A methionine on a helix sits at the heart of this binding site, its greasy side chain flanked by a lysine and a glutamate. It belongs to an AB hydrolase-1 domain-containing protein from Penicillium, and the binder is a nanobody of 114 residues. Every structure and binding outcome here comes from prediction, and none has been measured.

The target: MTQPPSLYPNEVLTTIAEYPTLYNFQPSTTNSTKPLIICIPGSIHLARIFYGHTPQNFLTHHLNGRGFNVLSISYPIESTPPTMPPTAPHFRIKDWGLQAATTAKMVIEQHALPASVILVGWSMGGRVLVPFTTSARDLGLHVELFISFAGTPGISGIRPNRYTGKGGGDGTFE

The starting nanobody: QVQLVESGGGLVQAEGSLRLSCLVSGDYSGAVMLGWYRQAPGKQREFVARIYVGDIIDYADSVRGRFTISKDNSKKTLYLQMGSLQPEDTAVYYCRLLTRDDYWGQGTQVTVSS

Computed backbone of the complex, before any changes:
Amino acid sequence: MTQPPSLYPNEVLTTIAEYPTLYNFQPSTTNSTKPLIICIPGSIHLARIFYGHTPQNFLTHHLNGRGFNVLSISYPIESTPPTMPPTAPHFRIKDWGLQAATTAKMVIEQHALPASVILVGWSMGGRVLVPFTTSARDLGLHVELFISFAGTPGISGIRPNRYTGKGGGDGTFE
Amino acid sequence: QVQLVESGGGLVQAEGSLRLSCLVSGDYSGAVMLGWYRQAPGKQREFVARIYVGDIIDYADSVRGRFTISKDNSKKTLYLQMGSLQPEDTAVYYCRLLTRDDYWGQGTQVTVSS
Repeated sequence: MTQPPSLYPNEVLTTIAEYPTLYNFQPSTTNSTKPLIICIPGSIHLARIFYGHTPQNFLTHHLNGRGFNVLSISYPIESTPPTMPPTAPHFRIKDWGLQAATTAKMVIEQHALPASVILVGWSMGGRVLVPFTTSARDLGLHVELFISFAGTPGISGIRPNRYTGKGGGDGTFE
Repeated sequence: QVQLVESGGGLVQAEGSLRLSCLVSGDYSGAVMLGWYRQAPGKQREFVARIYVGDIIDYADSVRGRFTISKDNSKKTLYLQMGSLQPEDTAVYYCRLLTRDDYWGQGTQVTVSS
């Protein structure tokens, strides 16, 4: 039985830089000249951890309220229910950086946004900083700031209990 | 160096059809978007149709359902199939390629007579 993937509001599933890409663009409620905030999840999550099904307790909702447009970008990772194919064996951090920067450029052009970005990385997603910045520079984007939510509480890779939100896919946490 | 050459413009009667072509020469690796824009006399250039990386297609509301954008990567050619043409579609049509740099063609005139 093949069933189309169940997408959240404002999600797009496509192929960018030759890899499956799920992204969510949430415009601010006001016209904004602020940099686009780009959210990159950790190695075991879709980017749904930033925006979820409901707005409370999710970073995107709060950033939108402060006038930021927010773009959250997933790379291929297996999820339940299935949304994206599994990570290909040859997918590397540099590929993730290129995919994310290309997605950002596309969204900036589509929505006539300033070419300035703030990169936000969750946990291991912060490893994308150098390859993202390299690809972004090649695409004429300016990375103004990088914010890392890299706090690993005494046990590597465990972060979800720092904020409790309802999310979909494999990014669900409390 | 990238160059864009449009062709296929001309004079057509209302309700007619035209197909525009844009040949892309040079290296366009890293392309984010290919698109068509138009400028009528005395007006600002406006968006018509575009294909983003990932094959995401977008149309201006004024042409949705009448125009179809497509590309042939083997021929490095972008197309705009224009149907149900109206005098209001009269304009110079420009091909655009967005990479790190923003490339525009010289344009091709489309004139729709009533």

Residues are numbered sequentially along each chain, with no antibody numbering scheme. At the start, the binder's Val32, Tyr52, Val53 and Ile56 gather around that methionine, target Met106. Binder Leu98 lies against target Lys105 and Glu109, and binder Arg96 forms a salt bridge with that glutamate. Each round mutates the running best, and only improvements carry forward.

Round one puts lysine in place of Gly30 in CDR1, with phenylalanine in place of Leu98 and serine in place of Thr99 in CDR3. As far as predicted binding goes, the combination is detrimental. The leucine rested on target Lys105 and Glu109, while the other two residues only grazed the target. The variant has no reliable pose, so the cause stays open.

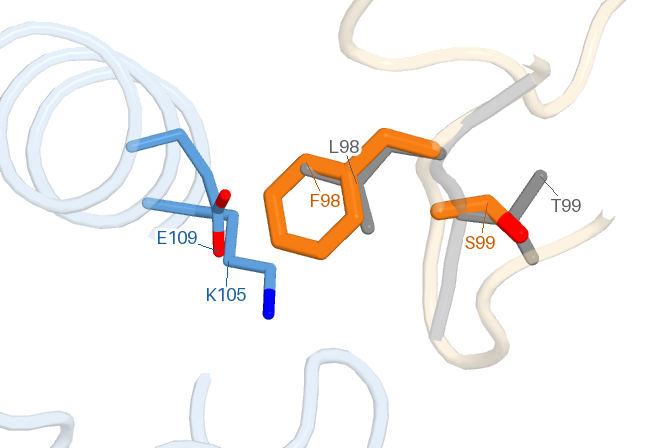
Phenylalanine at binder 98 and serine at 99, overlaid on the earlier pose by target Lys105 and Glu109, with old side chains gray, new ones orange and target residues blue. Here and below, any dashes link polar atoms that lie close in one sampled model; the description keeps to bonds found in a majority of the models.

Round two tries tyrosine in place of Ser29 in CDR1, phenylalanine in place of Tyr52 in CDR2 and serine in place of Thr99. It seems that this set is highly favorable to modelled binding, and it becomes the running best. Phe52 keeps the tyrosine's contacts with target Met106, Glu109 and Gln110, while Tyr29 and Ser99 touch little or nothing. Binder Arg50 and Arg100 gain hydrogen bonds to the backbones of target Gln110 and Arg137, respectively. A ring without a hydroxyl may be easier to bury, but no single mutation can claim the gain.

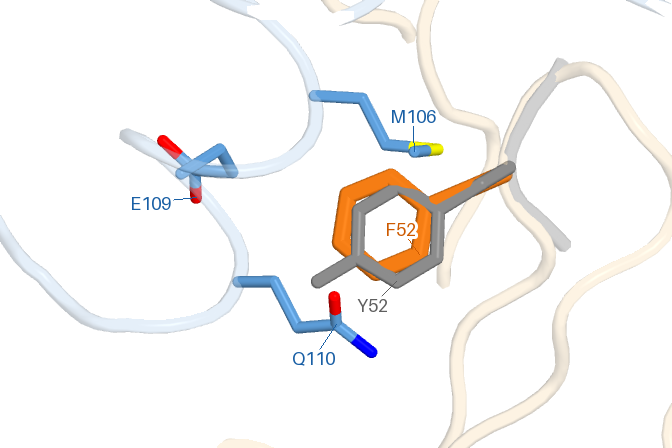
Phenylalanine in place of binder Tyr52, beside target Met106, Glu109 and Gln110.

In round three, the binder bearing histidine in place of Ile56 in CDR2 and glutamine in place of Ser99 is predicted to engage the target far less tightly than the running best does. Ile56 nestled against target Tyr23 and Met106. Now the binder sits differently, with His56 hydrogen bonding to target Glu109 and Gln99 to target Glu18. These polar bonds are apparently a poor trade for the original hydrophobic fit.

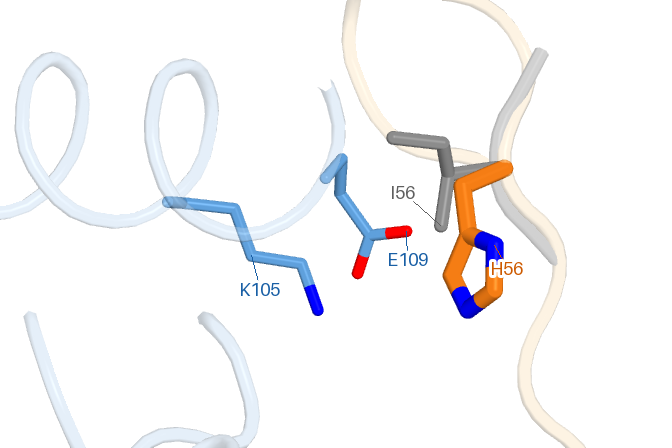
Histidine in place of binder Ile56 near target Lys105 and Glu109, with the old binder overlaid on the new pose.

Round four brings valine in place of Asp58 in CDR2 and tyrosine in place of Leu98. For computed binding, the pair is very detrimental, leaving no dependable pose. Asp58 only brushed target Gln110, whereas Leu98 lay against target Lys105 and Glu109. An aromatic ring may be too bulky there, though neither ring has been tried alone.

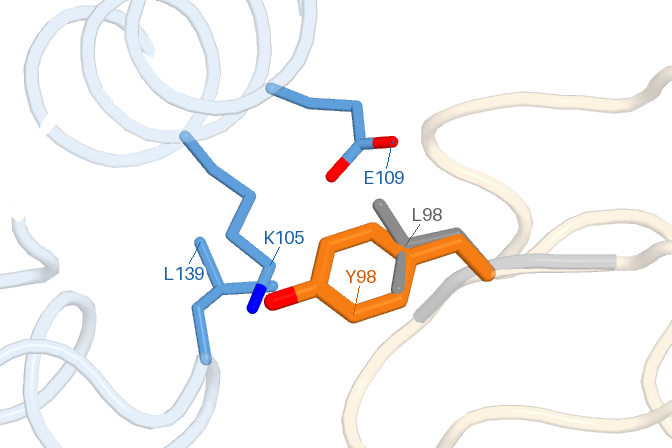
Tyrosine in place of binder Leu98, overlaid near target Lys105, Glu109 and Leu139.

Round five places glutamate in place of Asp58. This mutation appears favorable to predicted binding and joins the running best. The charge is unchanged, but the extra methylene seems to supply reach, turning a glancing contact with target Gln110 into a hydrogen bond. Binder Arg50 also gains a salt bridge with target Glu109.

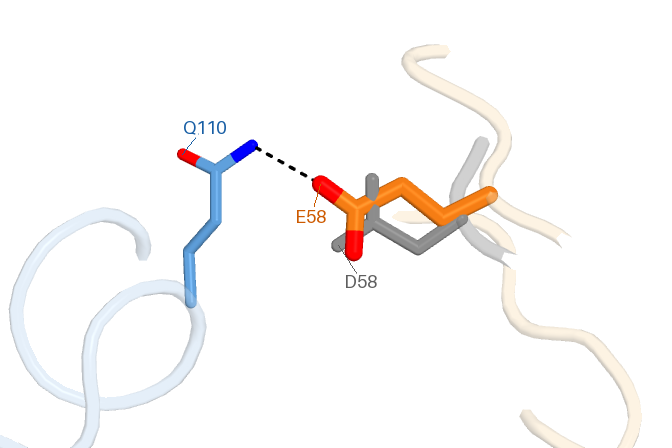
Glutamate in place of binder Asp58, beside target Gln110.

In round six, the binder with glutamate in place of Leu98 is expected to hold the target far less tightly than the running best does. The new carboxylate forms a salt bridge with target Lys105, but also sits close to the like charge of target Glu109. Binder Arg50 and Arg96 both lose their bridges to Glu109, and Ile56 leaves target Tyr23. Leucine probably suits this spot because it can lie along both charged side chains without repelling either.

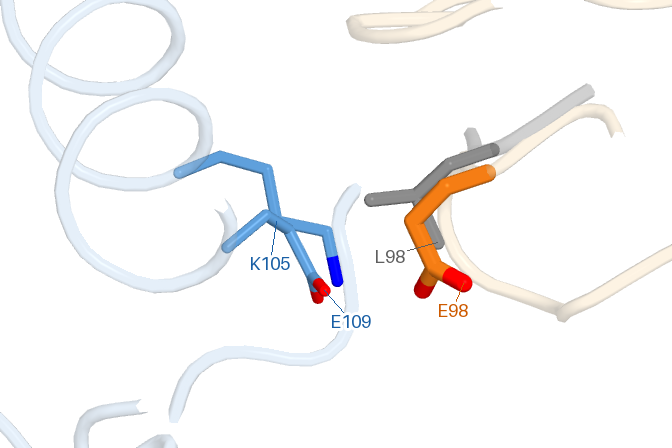
Glutamate in place of binder Leu98, beside target Lys105 and Glu109.

Round seven puts tyrosine in place of Phe52 and valine in place of Gly54, both in CDR2. As far as modelled binding goes, this is strongly detrimental, and no convincing pose emerges. Phe52 covered target Met106, and Gly54 made a backbone hydrogen bond to target Thr14. A branched valine may obstruct that close approach, though the returning hydroxyl could also matter.

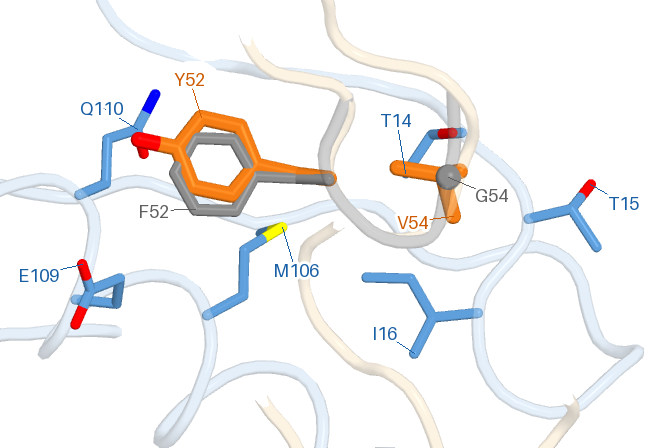
Tyrosine at binder 52 and valine at 54, overlaid near target Thr14, Met106 and Glu109.

Round eight combines lysine in place of Arg50, tyrosine in place of Ser99 and alanine in place of Arg100. Placed in the running best, these seem very unfavorable to predicted binding, and the binder cannot be positioned reliably. All three original residues made polar links to the target: Arg50 to Glu109 and Gln110, Ser99 to Lys105, and Arg100 to Arg137. Lysine keeps the charge but may not reproduce arginine's spread of hydrogen bonds, and alanine has no side chain donor at all.

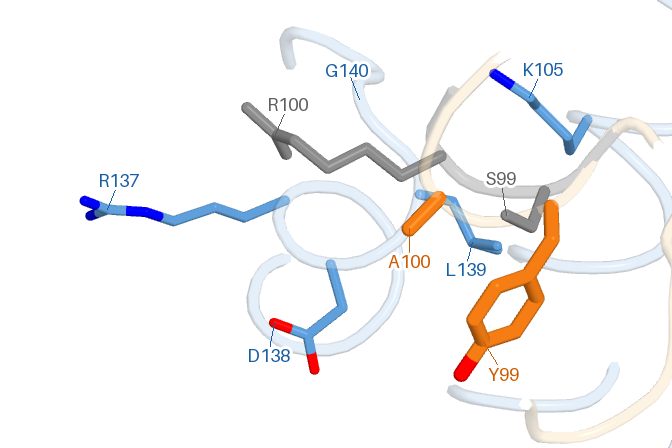
Tyrosine at binder 99 and alanine at 100, overlaid near target Lys105, Arg137 and Leu139.

In round nine, the binder bearing isoleucine in place of Phe52 and proline in place of Arg96 is computed to engage far less tightly than the running best, with no trustworthy pose. It gives up both the ring over target Met106 and a salt bridge to target Glu109. Proline might also distort the base of CDR3.

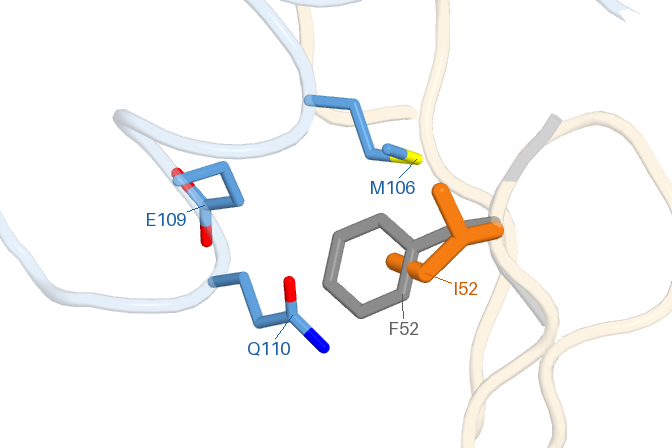
Isoleucine in place of binder Phe52, overlaid near target Met106, Glu109 and Gln110.

Round ten tries alanine in place of Val53, serine in place of Arg96 and methionine in place of Leu98. For predicted binding, the trio is severely detrimental, and the pose is uncertain. Val53 pressed against target Thr102 and Met106, while Arg96 and Leu98 both met target Glu109. Reduced hydrophobic cover and the missing positive charge are both plausible causes.

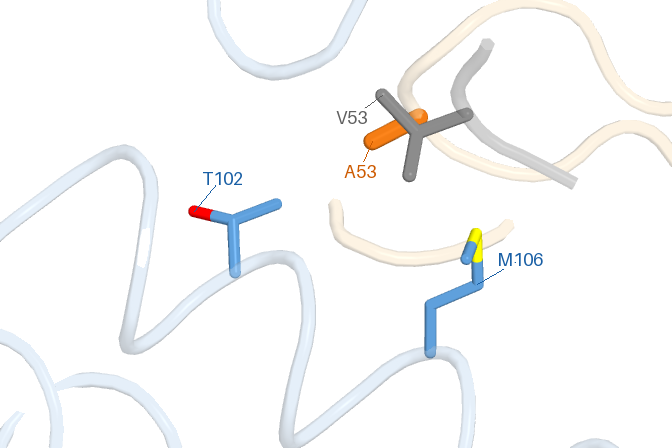
Alanine in place of binder Val53, with target Thr102 and Met106.

Round eleven puts arginine in place of Leu98 and tyrosine in place of Arg100. These CDR3 mutations look highly unfavorable to modelled binding and yield no settled pose. Arginine at 98 could repel target Lys105, mirroring the glutamate's difficulty with Glu109. Tyrosine may be unable to copy Arg100, which bonded to the backbone of target Arg137 while lying along Leu139 and Gly140.

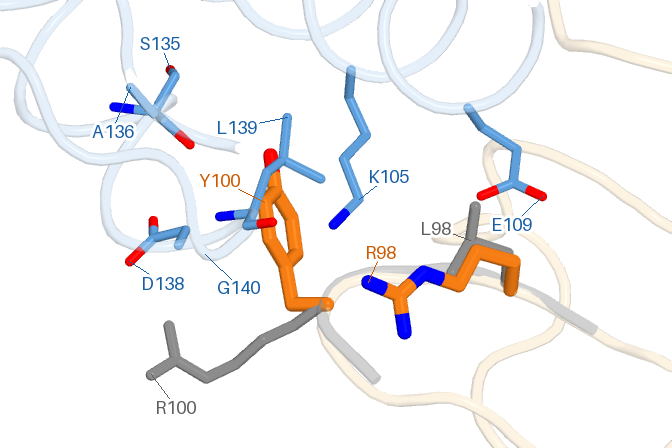
Arginine at binder 98 and tyrosine at 100, overlaid near target Lys105, Glu109 and Leu139.

Round twelve brings alanine in place of Val32 in CDR1, tryptophan in place of Phe52 and tyrosine in place of Arg100. This binder is predicted to grip far less tightly than the running best, and its placement is unresolved. Val32 and Phe52 both touched target Met106, so shrinking one and enlarging the other may spoil the fit. The arginine that reached target Arg137 is also gone again.

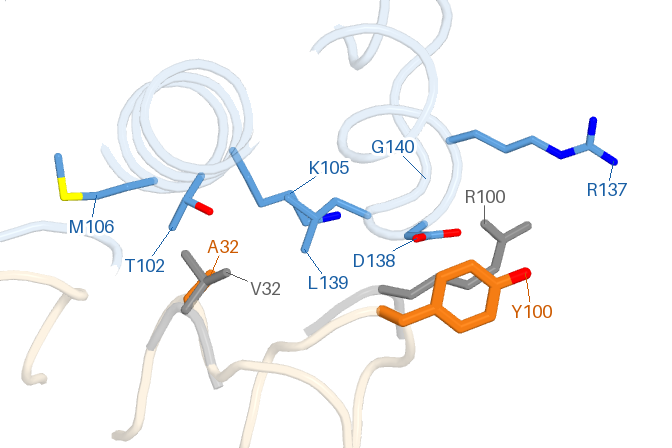
Alanine at binder 32 and tyrosine at 100, overlaid near target Lys105, Met106 and Arg137.

Round thirteen tests phenylalanine in place of Ile56 and tyrosine in place of Glu58. Where computed binding is concerned, the pair is very detrimental, with no credible pose. A rigid ring may not fit where isoleucine met target Tyr23 and Met106, and tyrosine may miss the glutamate's hydrogen bond to target Gln110.

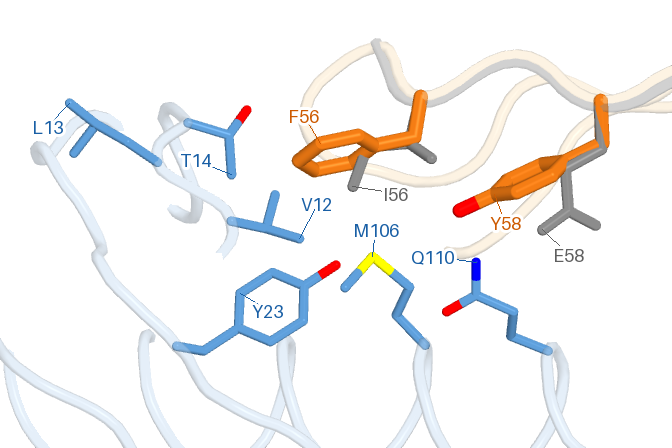
Phenylalanine at binder 56 and tyrosine at 58, overlaid near target Tyr23, Met106 and Gln110.

Round fourteen puts phenylalanine in place of Tyr29 and isoleucine in place of Gly30. It seems that these CDR1 mutations are favorable to predicted binding, and both enter the running best. Neither old residue kept a lasting contact. Now both new side chains lean on the target's own Leu98, and Phe29 also reaches target Asp138 and Leu139. Binder Arg100 adds a backbone hydrogen bond to target Lys105. Burying the target's two leucines probably explains the gain, though the credit cannot be divided.

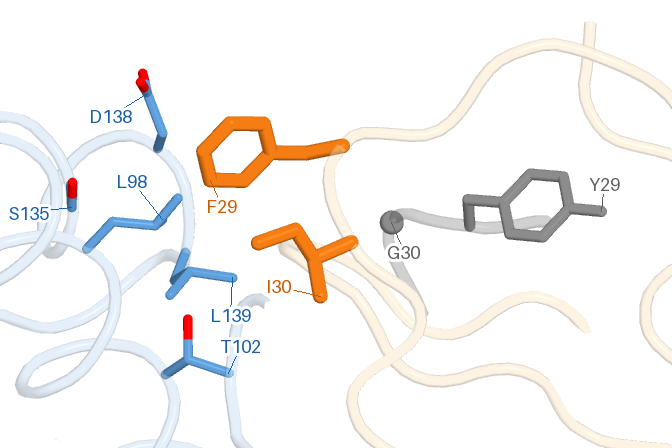
Phenylalanine at binder 29 and isoleucine at 30 near target Leu98, Asp138 and Leu139, with the old binder overlaid on the new pose.

Round fifteen combines threonine in place of Val32, glycine in place of Arg50 and tyrosine in place of Gly54. The resulting binder is expected to engage far less tightly than the running best, and finds no clear pose. It brings a hydroxyl to a position that touched target Met106, removes a salt bridge to Glu109 and adds bulk beside Thr14. Any of these could be responsible.

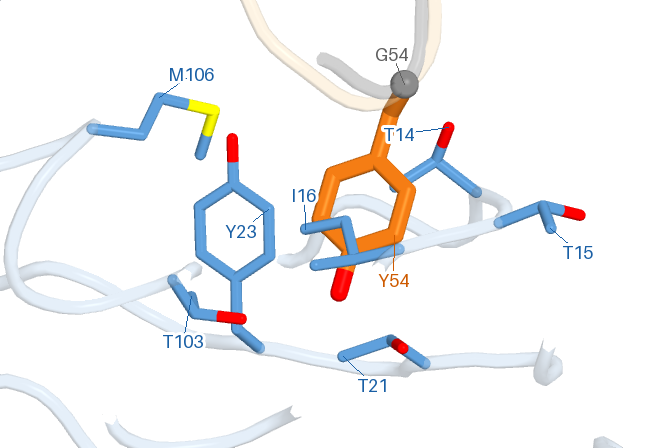
Tyrosine in place of binder Gly54, overlaid near target Thr14, Ile16 and Tyr23.

Round sixteen tries phenylalanine in place of Ile30. As far as modelled binding goes, the mutation is sharply detrimental. Isoleucine rested on target Leu98, but the ring meets target Glu18 instead. Binder Arg50 loses its hydrogen bond to target Gln110, and Arg100 loses those to Lys105 and Arg137. Both side chains are hydrophobic, so shape is the likelier issue.

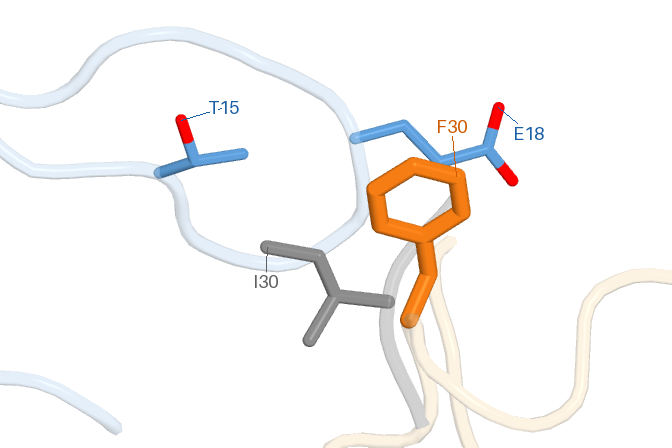
Phenylalanine in place of binder Ile30 near target Thr15 and Glu18, with the old binder overlaid on the new pose.

The best design overall comes from round fourteen and differs from the start by Phe29, Ile30, Phe52, Glu58 and Ser99. It is predicted to bind far better, with a confidently modelled interface.

Its sequence: QVQLVESGGGLVQAEGSLRLSCLVSGDYFIAVMLGWYRQAPGKQREFVARIFVGDIIEYADSVRGRFTISKDNSKKTLYLQMGSLQPEDTAVYYCRLLSRDDYWGQGTQVTVSS

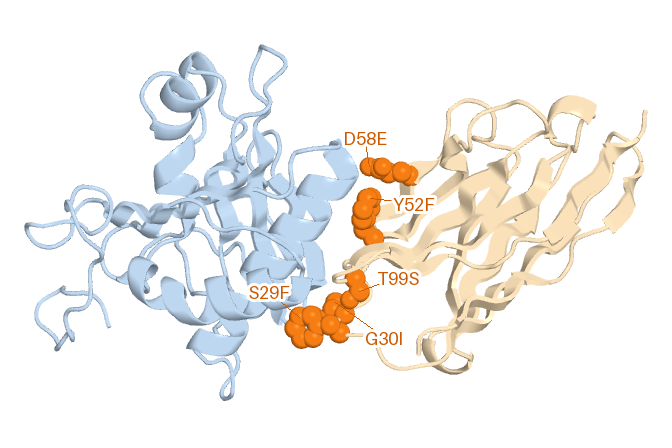
The final complex, with the target pale blue, the binder pale orange and side chains that differ from the start as orange spheres.

For this target, the predictions favor a hydrophobic collar around Met106, built from binder Val32, Phe52, Val53 and Ile56, with Gly54 leaving room to approach the target's strand at Thr14. They favor a second hydrophobic patch too, with binder Phe29 and Ile30 over the target's Leu98 and Leu139. Around these, long polar side chains do well: binder Arg50 and Arg96 pair with target Glu109, Glu58 reaches target Gln110, and Arg100 bonds to the backbone of target Arg137.

The clearest things to avoid, each seen in a single mutation, are phenylalanine at binder 30 and a negative charge at binder 98, where neutral leucine lies against opposite charges. Adding bulk or polarity to the collar and removing the arginines also fare badly in the predictions, though only ever in combination with other mutations.